# Side-chain swaps in a nanobody against a bacterial aldolase

The target, 2,4-dihydroxyhept-2-ene-1,7-dioic acid aldolase from Alphaproteobacteria (possibly one domain of it): MPTATASYQTENGRRYLIQLCKHFAHKIDVEYDAEHGGNGRCSFGPAAAKMSADDTGIRFALSAPDEESLDRGKGVIESHLVRFAFREKLERLDWKSAEPA

The starting binder, a nanobody: QVQLVESGGGMVQPGGSLRLSCAASGFTFSDYDMSWVRRAPGKGPEWVSYIDPKGFLMIYADSVKGRFTISRDNAKNTLYLQMNSLKPEDTALYYCAREGRYEPDEYDYWGQGTQVTVSS

This is the structural model for those sequences.
Amino acid sequence: MPTATASYQTENGRRYLIQLCKHFAHKIDVEYDAEHGGNGRCSFGPAAAKMSADDTGIRFALSAPDEESLDRGKGVIESHLVRFAFREKLERLDWKSAEPA
Amino acid sequence: QVQLVESGGGMVQPGGSLRLSCAASGFTFSDYDMSWVRRAPGKGPEWVSYIDPKGFLMIYADSVKGRFTISRDNAKNTLYLQMNSLKPEDTALYYCAREGRYEPDEYDYWGQGTQVTVSS
Repeated sequence: MPTATASYQTENGRRYLIQLCKHFAHKIDVEYDAEHGGNGRCSFGPAAAKMSADDTGIRFALSAPDEESLDRGKGVIESHLVRFAFREKLERLDWKSAEPA
Repeated sequence: QVQLVESGGGMVQPGGSLRLSCAASGFTFSDYDMSWVRRAPGKGPEWVSYIDPKGFLMIYADSVKGRFTISRDNAKNTLYLQMNSLKPEDTALYYCAREGRYEPDEYDYWGQGTQVTVSS
């Protein structure tokens, strides 16, 4: 099962996690720490995303049944995070694949 | 001057199909989440479908899942809704709606709507 991880250093990690999860919560099944923004999970089609955040940043772990679904999931996360972090001028995430080890 | 112009509505018998289009102008279409929202006679707005800026994720209301397909062509600045197996309860004014850039679940612009009427 293809997987990828990414992280972004920022003091706003918890806020971005909440923004991202809240954005999708009324449309798809999302579980997240709405009060503190420490962790969350959701699905972007066949791709599954896990997120964690603290005062140093936000981290993503994405898994999918195939590479196309994984790439689409990366795109959904990146397009929204770039929009939320516009003041910090984030342009992309640096995804690291874990397959095969 | 953001503009969203819906078209493709009409009258159709139950079981029929229609394809709605929404022409977008005055903004960078490929940067925005887009939705179809409908308003049946005497009802408030009902969200129908969503598509992300790049067309990677499409989400549907349970009432239309399996029958409707949302798509977008960012080169033509156009949003689409293919509606199959139409039912009388799908009768509504259908709006193309742009989601707000920083406010989830908020539509900051929508068009005039296109009427879909499903009756025998």

The target site includes helical stretches from Q19 to F24 and from R72 to F86, loop residues H26, K27, I28 and G45, and strand residue F44. It mixes hydrophobic side chains with histidines and positive charges. Numbering runs sequentially along each chain and follows no antibody scheme.

All structures and changes in binding are computed, and none has been checked by measurement. Each step makes swaps in the parent sequence, the best binder so far.

## Step 1: P53S/E99Y

Binder P53 in CDR2 grazes target H80, and E99 in CDR3 forms a salt bridge with target K27. What follows from serine and tyrosine here?

Prediction: The calculation favors the pair, which joins the parent sequence. Y99 lies against target H23 and K27, while S53 brushes S79 and R83. Binder P104 also reaches target Q19, and binder D105 gains a backbone hydrogen bond to H23. Aromatic packing may outweigh the lost salt bridge, though neither swap is tested alone.

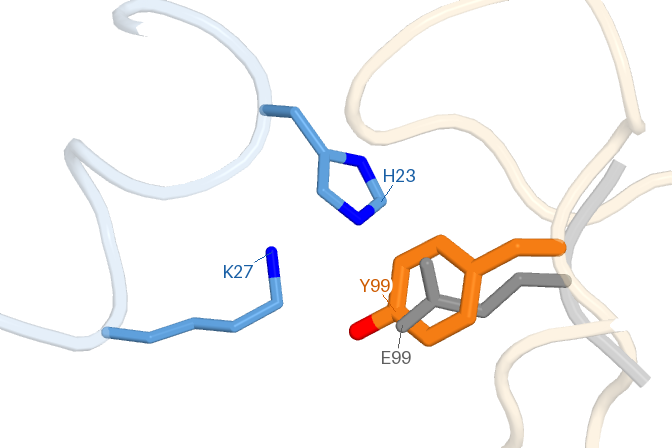
E99Y beside target H23 and K27, with the old side chain gray, the new one orange and target residues blue. Dashes in these pictures mark polar contacts in a single prediction; only those that persist from model to model count as bonds in the text.

## Step 2: L57F/D105N

Binder L57 in CDR2 rests against target F24, F44 and V76. D105 in CDR3 hydrogen-bonds to target H23 and H26 and pairs with K27. How do a ring and a neutral amide fare?

Prediction: Modelled binding is weaker, so the parent stays. F57 adds target I28. N105 meets target K22 and bonds to the H23 backbone but gives up H26 and K27. Binder Y102 loses target R83 and binder P104 loses Q19, suggesting an unhelpful shift of CDR3.

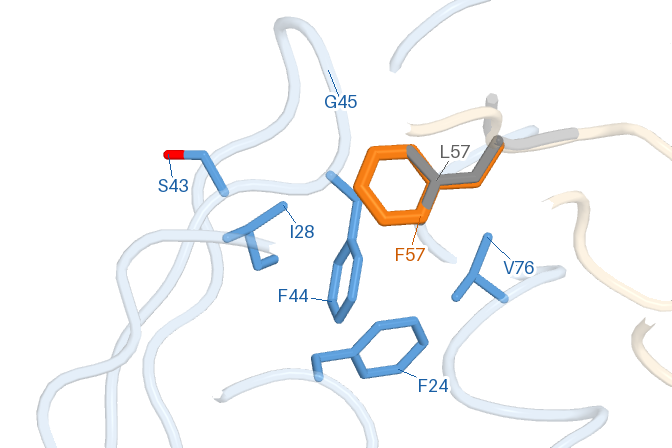
L57F among target F24, I28, F44 and V76.

## Step 3: D33E/I59D

Binder D33 in CDR1 hydrogen-bonds to target H23 and H80 and forms a salt bridge with R83. I59 in CDR2 touches target K27 and I28. What if the acid lengthens and the isoleucine becomes aspartate?

Prediction: By the model, this variant is far less likely to bind, and it is dropped. No reliable binding arrangement emerges. Glutamate may overshoot its partners, or aspartate may be costly to bury beside target I28.

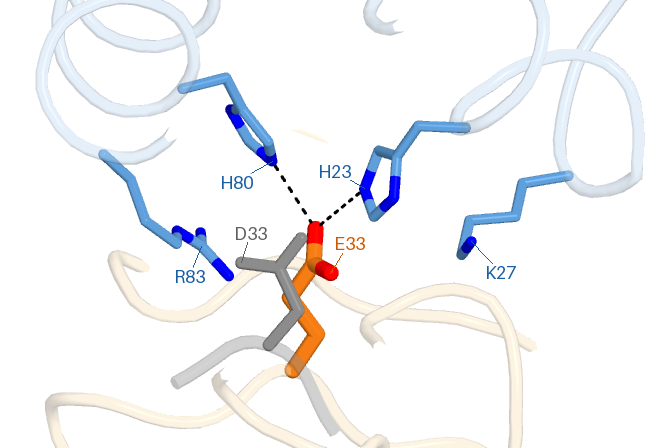
D33E with target H23, K27, H80 and R83.

## Step 4: Y50F/D105I

Binder Y50 in CDR2 lies against target F24 and K27, while D105 engages target H23, H26 and K27. What does removing their polar groups do?

Prediction: The design is predicted to bind more weakly and is set aside. F50 keeps the same packing, whereas I105 exchanges its old partners for target K22. Binder P104 gains a backbone hydrogen bond to target H23. The branched isoleucine may fit poorly, but the missing hydroxyl could also matter.

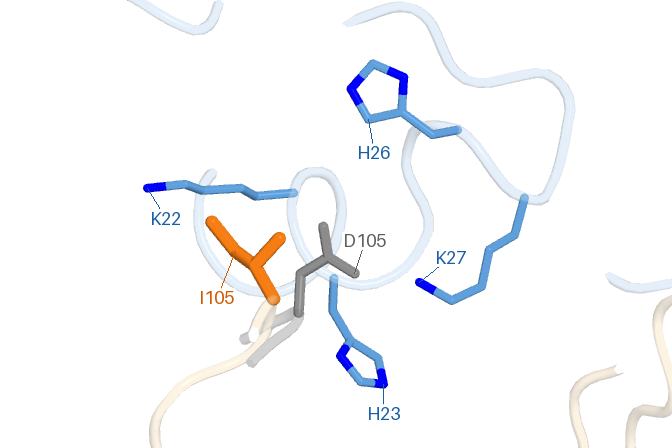
D105I with target K22, H23, H26 and K27.

## Step 5: Y50R/F56L/Y102D

Binder Y50 contacts target F24 and K27, F56 in CDR2 covers target R72 and G75, and Y102 in CDR3 meets target R83 and F86. How does the model respond to replacing these rings?

Prediction: The swaps are strongly disfavored and are not kept. The binder cannot be placed with confidence. Lost aromatic surface is a plausible cause, as is repulsion between R50 and target K27.

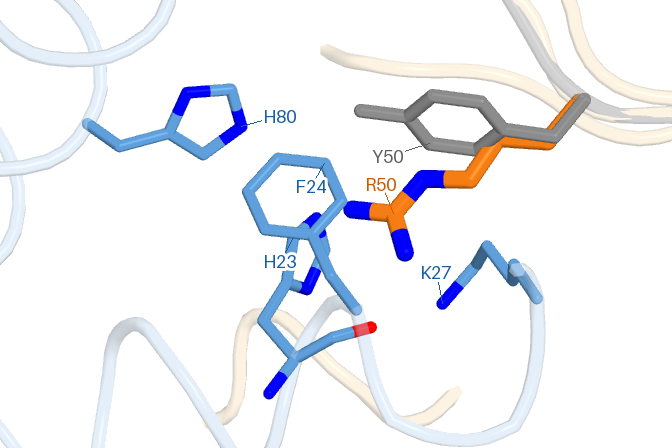
Y50R, overlaid on the parent's pose, near target H23, F24, K27 and H80.

## Step 6: D33H/Y50L/I59E

Binder D33 holds target H23, H80 and R83, while binder Y50 and I59 together cover target F24, K27 and I28. What comes of histidine, leucine and glutamate?

Prediction: Binding becomes much less likely in the model, and the parent stands. There is no dependable structure to inspect, but histidine would forfeit the salt bridge, and the other swaps probably reduce hydrophobic packing.

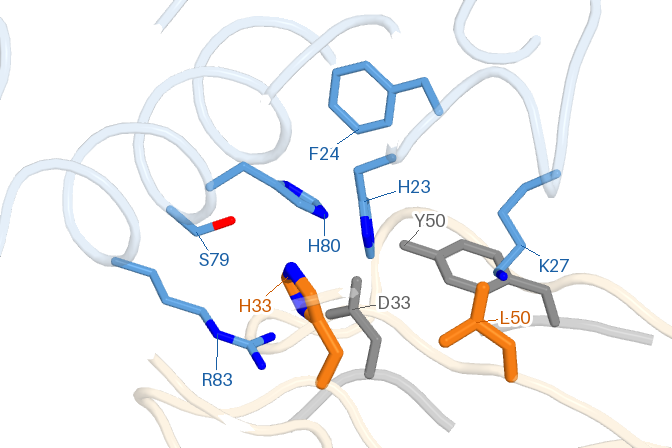
D33H and Y50L with target H23, F24, K27, H80 and R83.

## Step 7: L57Y/D105Y

Binder L57 occupies the target's F24, F44 and V76 patch, and binder D105 sits by target H23, H26 and K27. What happens with tyrosine at both?

Prediction: The calculation heavily disfavors the pair, which is discarded. The complex is too uncertain to assign contacts. Y57 might bury an unpaired hydroxyl, and either ring might crowd its neighbors.

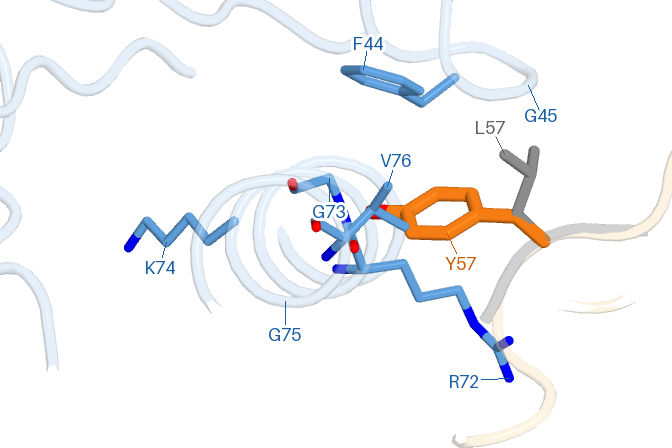
L57Y, overlaid on the parent's pose, near target F44, G45, R72 and V76.

## Step 8: S53R/F56Y/P104R

Binder S53 brushes target S79 and R83, F56 covers target R72 and G75, and P104 in CDR3 touches target Q19 and H23. What is the effect of two arginines and a tyrosine?

Prediction: The model finds this design far less likely to bind, so the parent is unchanged. No trustworthy pose results. Added positive charge is a likely liability on a site already rich in lysine and arginine.

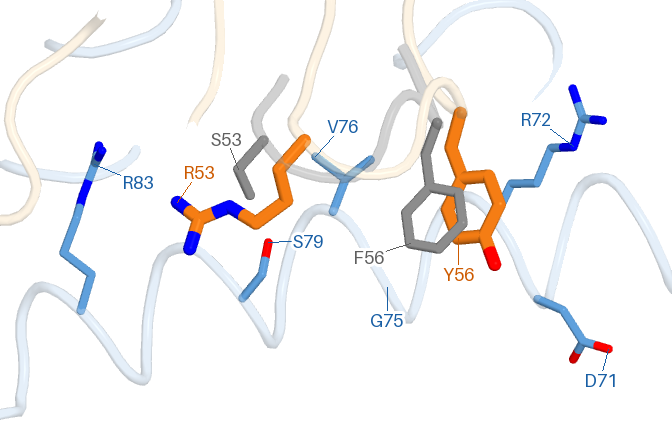
F56Y and S53R with target R72, G75, S79 and R83.

## Step 9: D52P/Y102F

Binder D52 in CDR2 only skims target V76 and H80, and Y102 leans on target R83 and F86. How do proline and phenylalanine compare?

Prediction: The pair is sharply disfavored by the calculation and left behind. The binding geometry is unresolved. Since F102 retains a ring, distortion of CDR2 by proline is a reasonable guess, though the swaps are not separated.

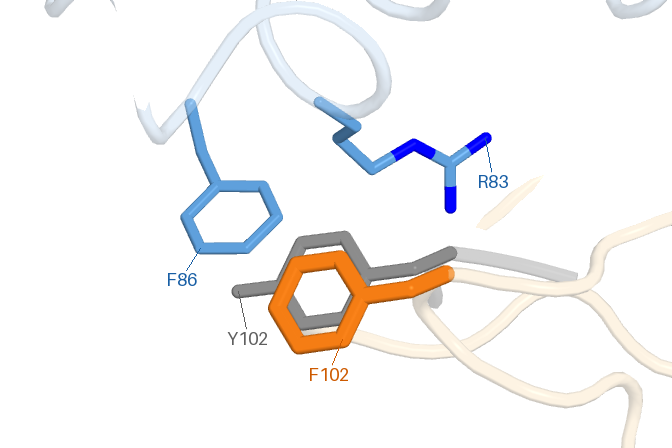
Y102F beside target R83 and F86.

## Step 10: D33Y/G55S

Binder D33 bonds with target H23, H80 and R83, and G55 in CDR2 makes a backbone hydrogen bond to target R72. What if both grow?

Prediction: Computed binding weakens, and neither swap is retained. Y33 packs against the same partners without the polar bonds, and S55 has no lasting contact. Binder Y50 gains hydrogen bonds to target H23 and H80, but binder F56 loses R72, and binder R101 and Y102 lose R83. The gains apparently fall short of the losses.

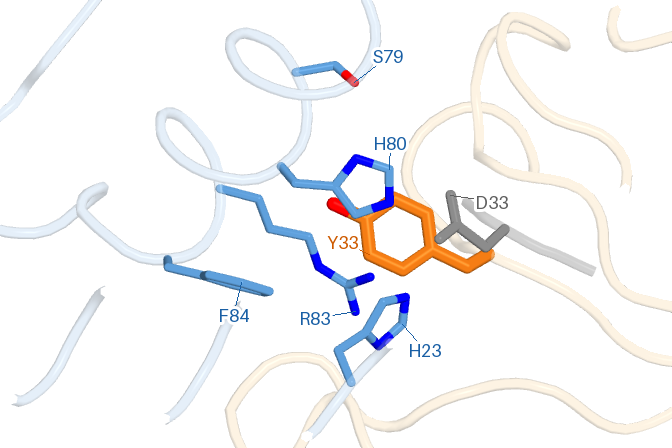
D33Y with target H23, H80 and R83.

## Step 11: F56W/D105G

Binder F56 lies over target R72 and G75, while D105 interacts with target H23, H26 and K27. What results from enlarging one side chain and removing the other?

Prediction: The design is predicted to bind much more tightly and becomes the parent sequence. W56 extends its packing to target V76, G105 keeps only the backbone hydrogen bond to H23, and binder S53 now hydrogen-bonds to target R83. The indole may cover the helix better, and glycine may let CDR3 settle. The acid at 105 is evidently dispensable in this combination.

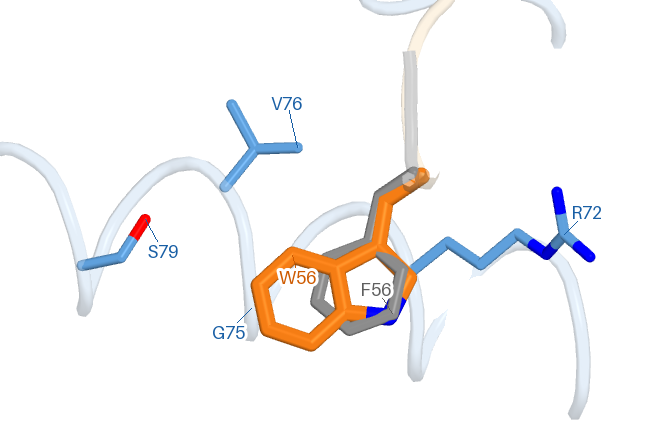
F56W with target R72, G75, V76 and S79.

## Step 12: G55A/M58W/G100A

Binder G55 and M58 in CDR2 now just graze target R72, and G100 in CDR3 has no consistent partner. What do larger residues do at these positions?

Prediction: Modelled binding is stronger, and all three swaps carry forward. W58 still only grazes R72, and neither alanine holds the target, so contacts do not explain the gain. Alanine may help by making the loops less flexible.

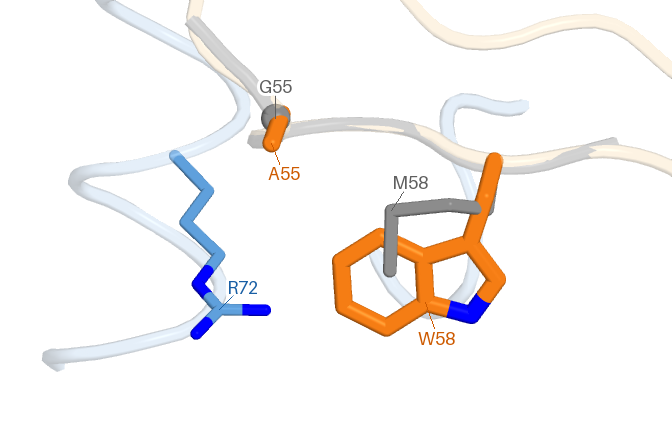
M58W and G55A near target R72.

## Step 13: W58Y/I59Y

Binder W58 lightly touches target R72, and I59 sits against target K27 and I28. How do adjacent tyrosines perform?

Prediction: Expected binding is far weaker, and the parent remains. Y58 stays peripheral. Y59 keeps target I28 and hydrogen-bonds to the backbone of S43 and G45, but leaves K27. New hydrogen bonds may not compensate for the fit of a compact aliphatic group.

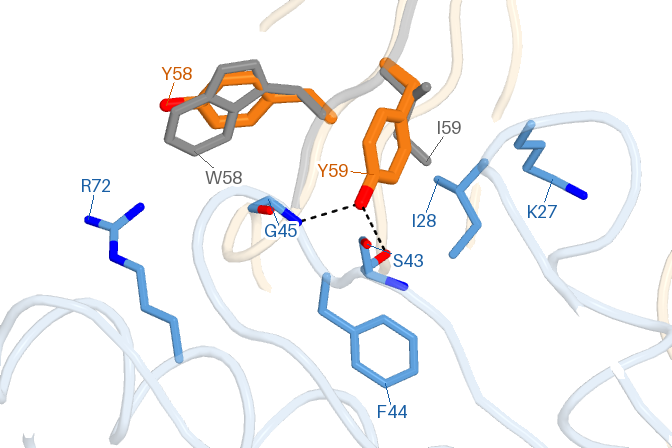
I59Y and W58Y with target K27, I28, S43, G45 and R72.

## Step 14: W56M/I59F

Binder W56 spans target R72, G75 and V76, and I59 contacts target K27 and I28. What changes with other hydrophobic shapes?

Prediction: The variant is predicted to bind much more weakly and is dropped. M56 touches target G75 and makes a backbone hydrogen bond to R72, but loses V76. F59 trades target K27 for F44, and binder L57 loses target F24. Shape seems to matter here as well as hydrophobicity.

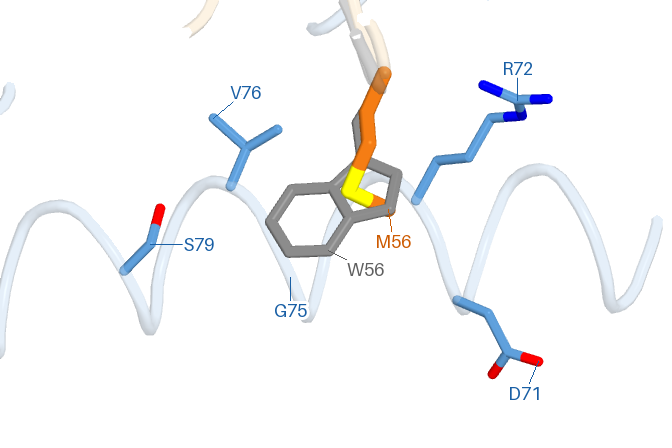
W56M with target R72, G75 and V76.

## Step 15: I59E/Y102P

Binder I59 meets target K27 and I28, and Y102 meets target R83 and F86. Where do glutamate and proline lead?

Prediction: By the model, binding is far less likely, so the parent is kept. No convincing complex forms. Any attraction to target K27 may be outweighed by burying an acid, while proline removes a ring and could bend CDR3.

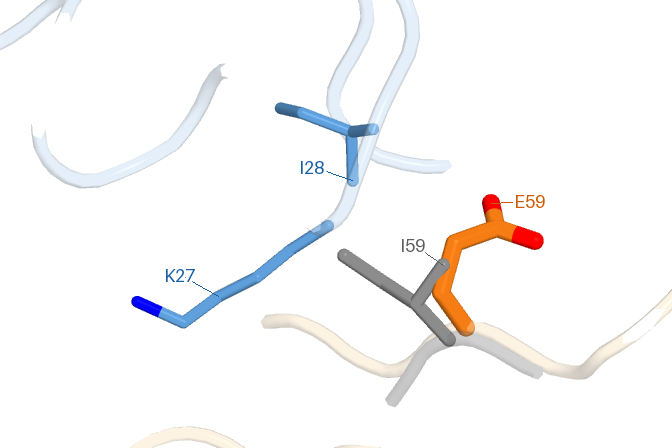
I59E beside target K27 and I28.

## Step 16: D33I/L57V

Binder D33 links target H23, H80 and R83, and L57 nestles against target F24, F44 and V76. What do isoleucine and valine bring?

Prediction: The calculation strongly disfavors them, and they are not adopted. The binder's placement is uncertain. Isoleucine cannot reproduce aspartate's polar bonds, and valine may be too short for the patch.

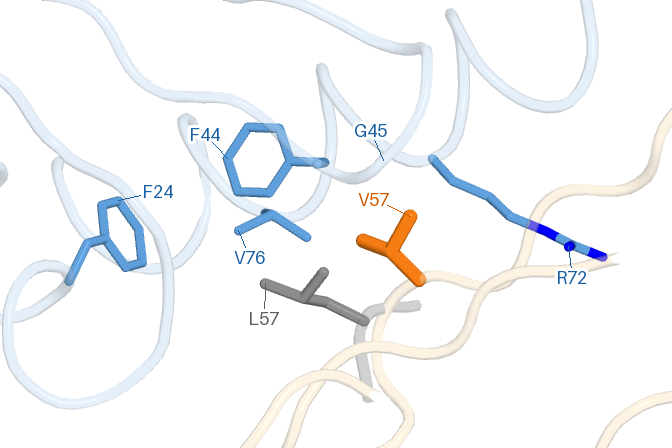
L57V with target F24, F44 and V76.

## Step 17: R101E/P104Y

Binder R101 in CDR3 lies against target R83 despite their like charges, and P104 now touches target Q19, K22, H23 and F84. What follows a charge reversal and an aromatic swap?

Prediction: Computed binding is much weaker, and the parent holds. E101 contacts R83 without a salt bridge, and binder D31 gains a backbone hydrogen bond to that arginine. Y104 keeps target Q19 and K22 but loses H23 and F84. Losing proline's fit may mask any benefit from the reversed charge.

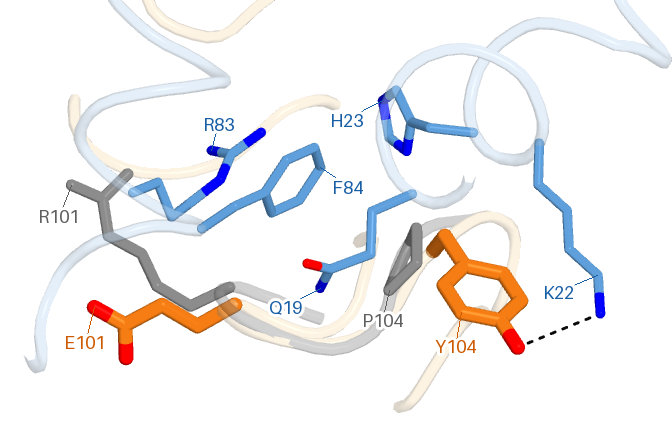
P104Y and R101E with target Q19, K22, H23, R83 and F84.

## Step 18: S53E/Y102T/P104F

Binder S53 hydrogen-bonds to target R83, Y102 covers target R83 and F86, and P104 fits among target Q19, K22, H23 and F84. How do glutamate, threonine and phenylalanine fare?

Prediction: This design is expected to bind far more weakly and is set aside. E53 forms a salt bridge with target R83 and a hydrogen bond to S79. However, T102 merely skims target F84, F104 has no stable contact, and binder G105 loses its bond to target H23. The loosened CDR3 probably costs more than the salt bridge returns.

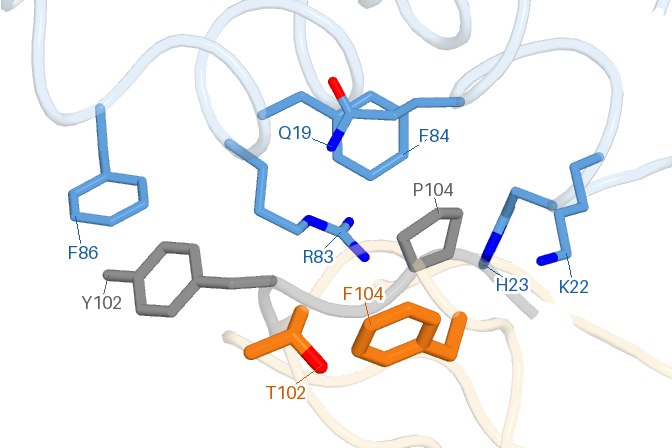
P104F and Y102T with target Q19, K22, H23, R83, F84 and F86.

## The resulting design: P53S/G55A/F56W/M58W/E99Y/G100A/D105G

The best design combines steps 1, 11 and 12. Its predicted binding is far stronger than that of the starting nanobody, and its interface is modelled with confidence.

Final sequence: QVQLVESGGGMVQPGGSLRLSCAASGFTFSDYDMSWVRRAPGKGPEWVSYIDSKAWLWIYADSVKGRFTISRDNAKNTLYLQMNSLKPEDTALYYCARYARYEPGEYDYWGQGTQVTVSS

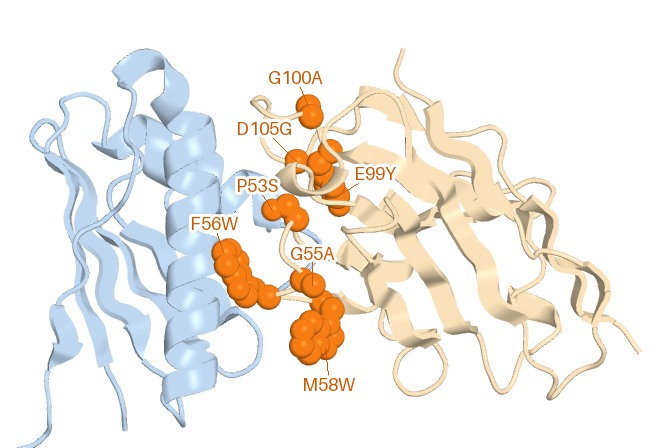
The final complex, with the target pale blue, the binder pale orange and side chains that differ from the start as orange spheres.

## What this target wants from a binder

The predictions favor a short acid at binder position 33, facing target H23, H80 and R83, with closely fitted packing around it. Aliphatic L57 and I59 suit the target surface formed by F24, K27, I28, F44 and V76. Binder W47, Y50 and Y99 gather around target K27, a broad ring at 56 covers target R72, G75 and V76, and binder Y102 lies against target R83 and F86.

Elsewhere, the favored binder has compact residues: serine at 53 to bond with target R83, and proline at 104 followed by glycine beside target H23. Binder A55, W58 and A100 are favored as a group despite making little contact.

The calculations disfavor designs that replace D33, put acids or rings at 59, resize L57, add bulk at 104, remove the ring at 102 or bring more arginines to this positive site. Because every step combines swaps, each of these single-position preferences is an inference.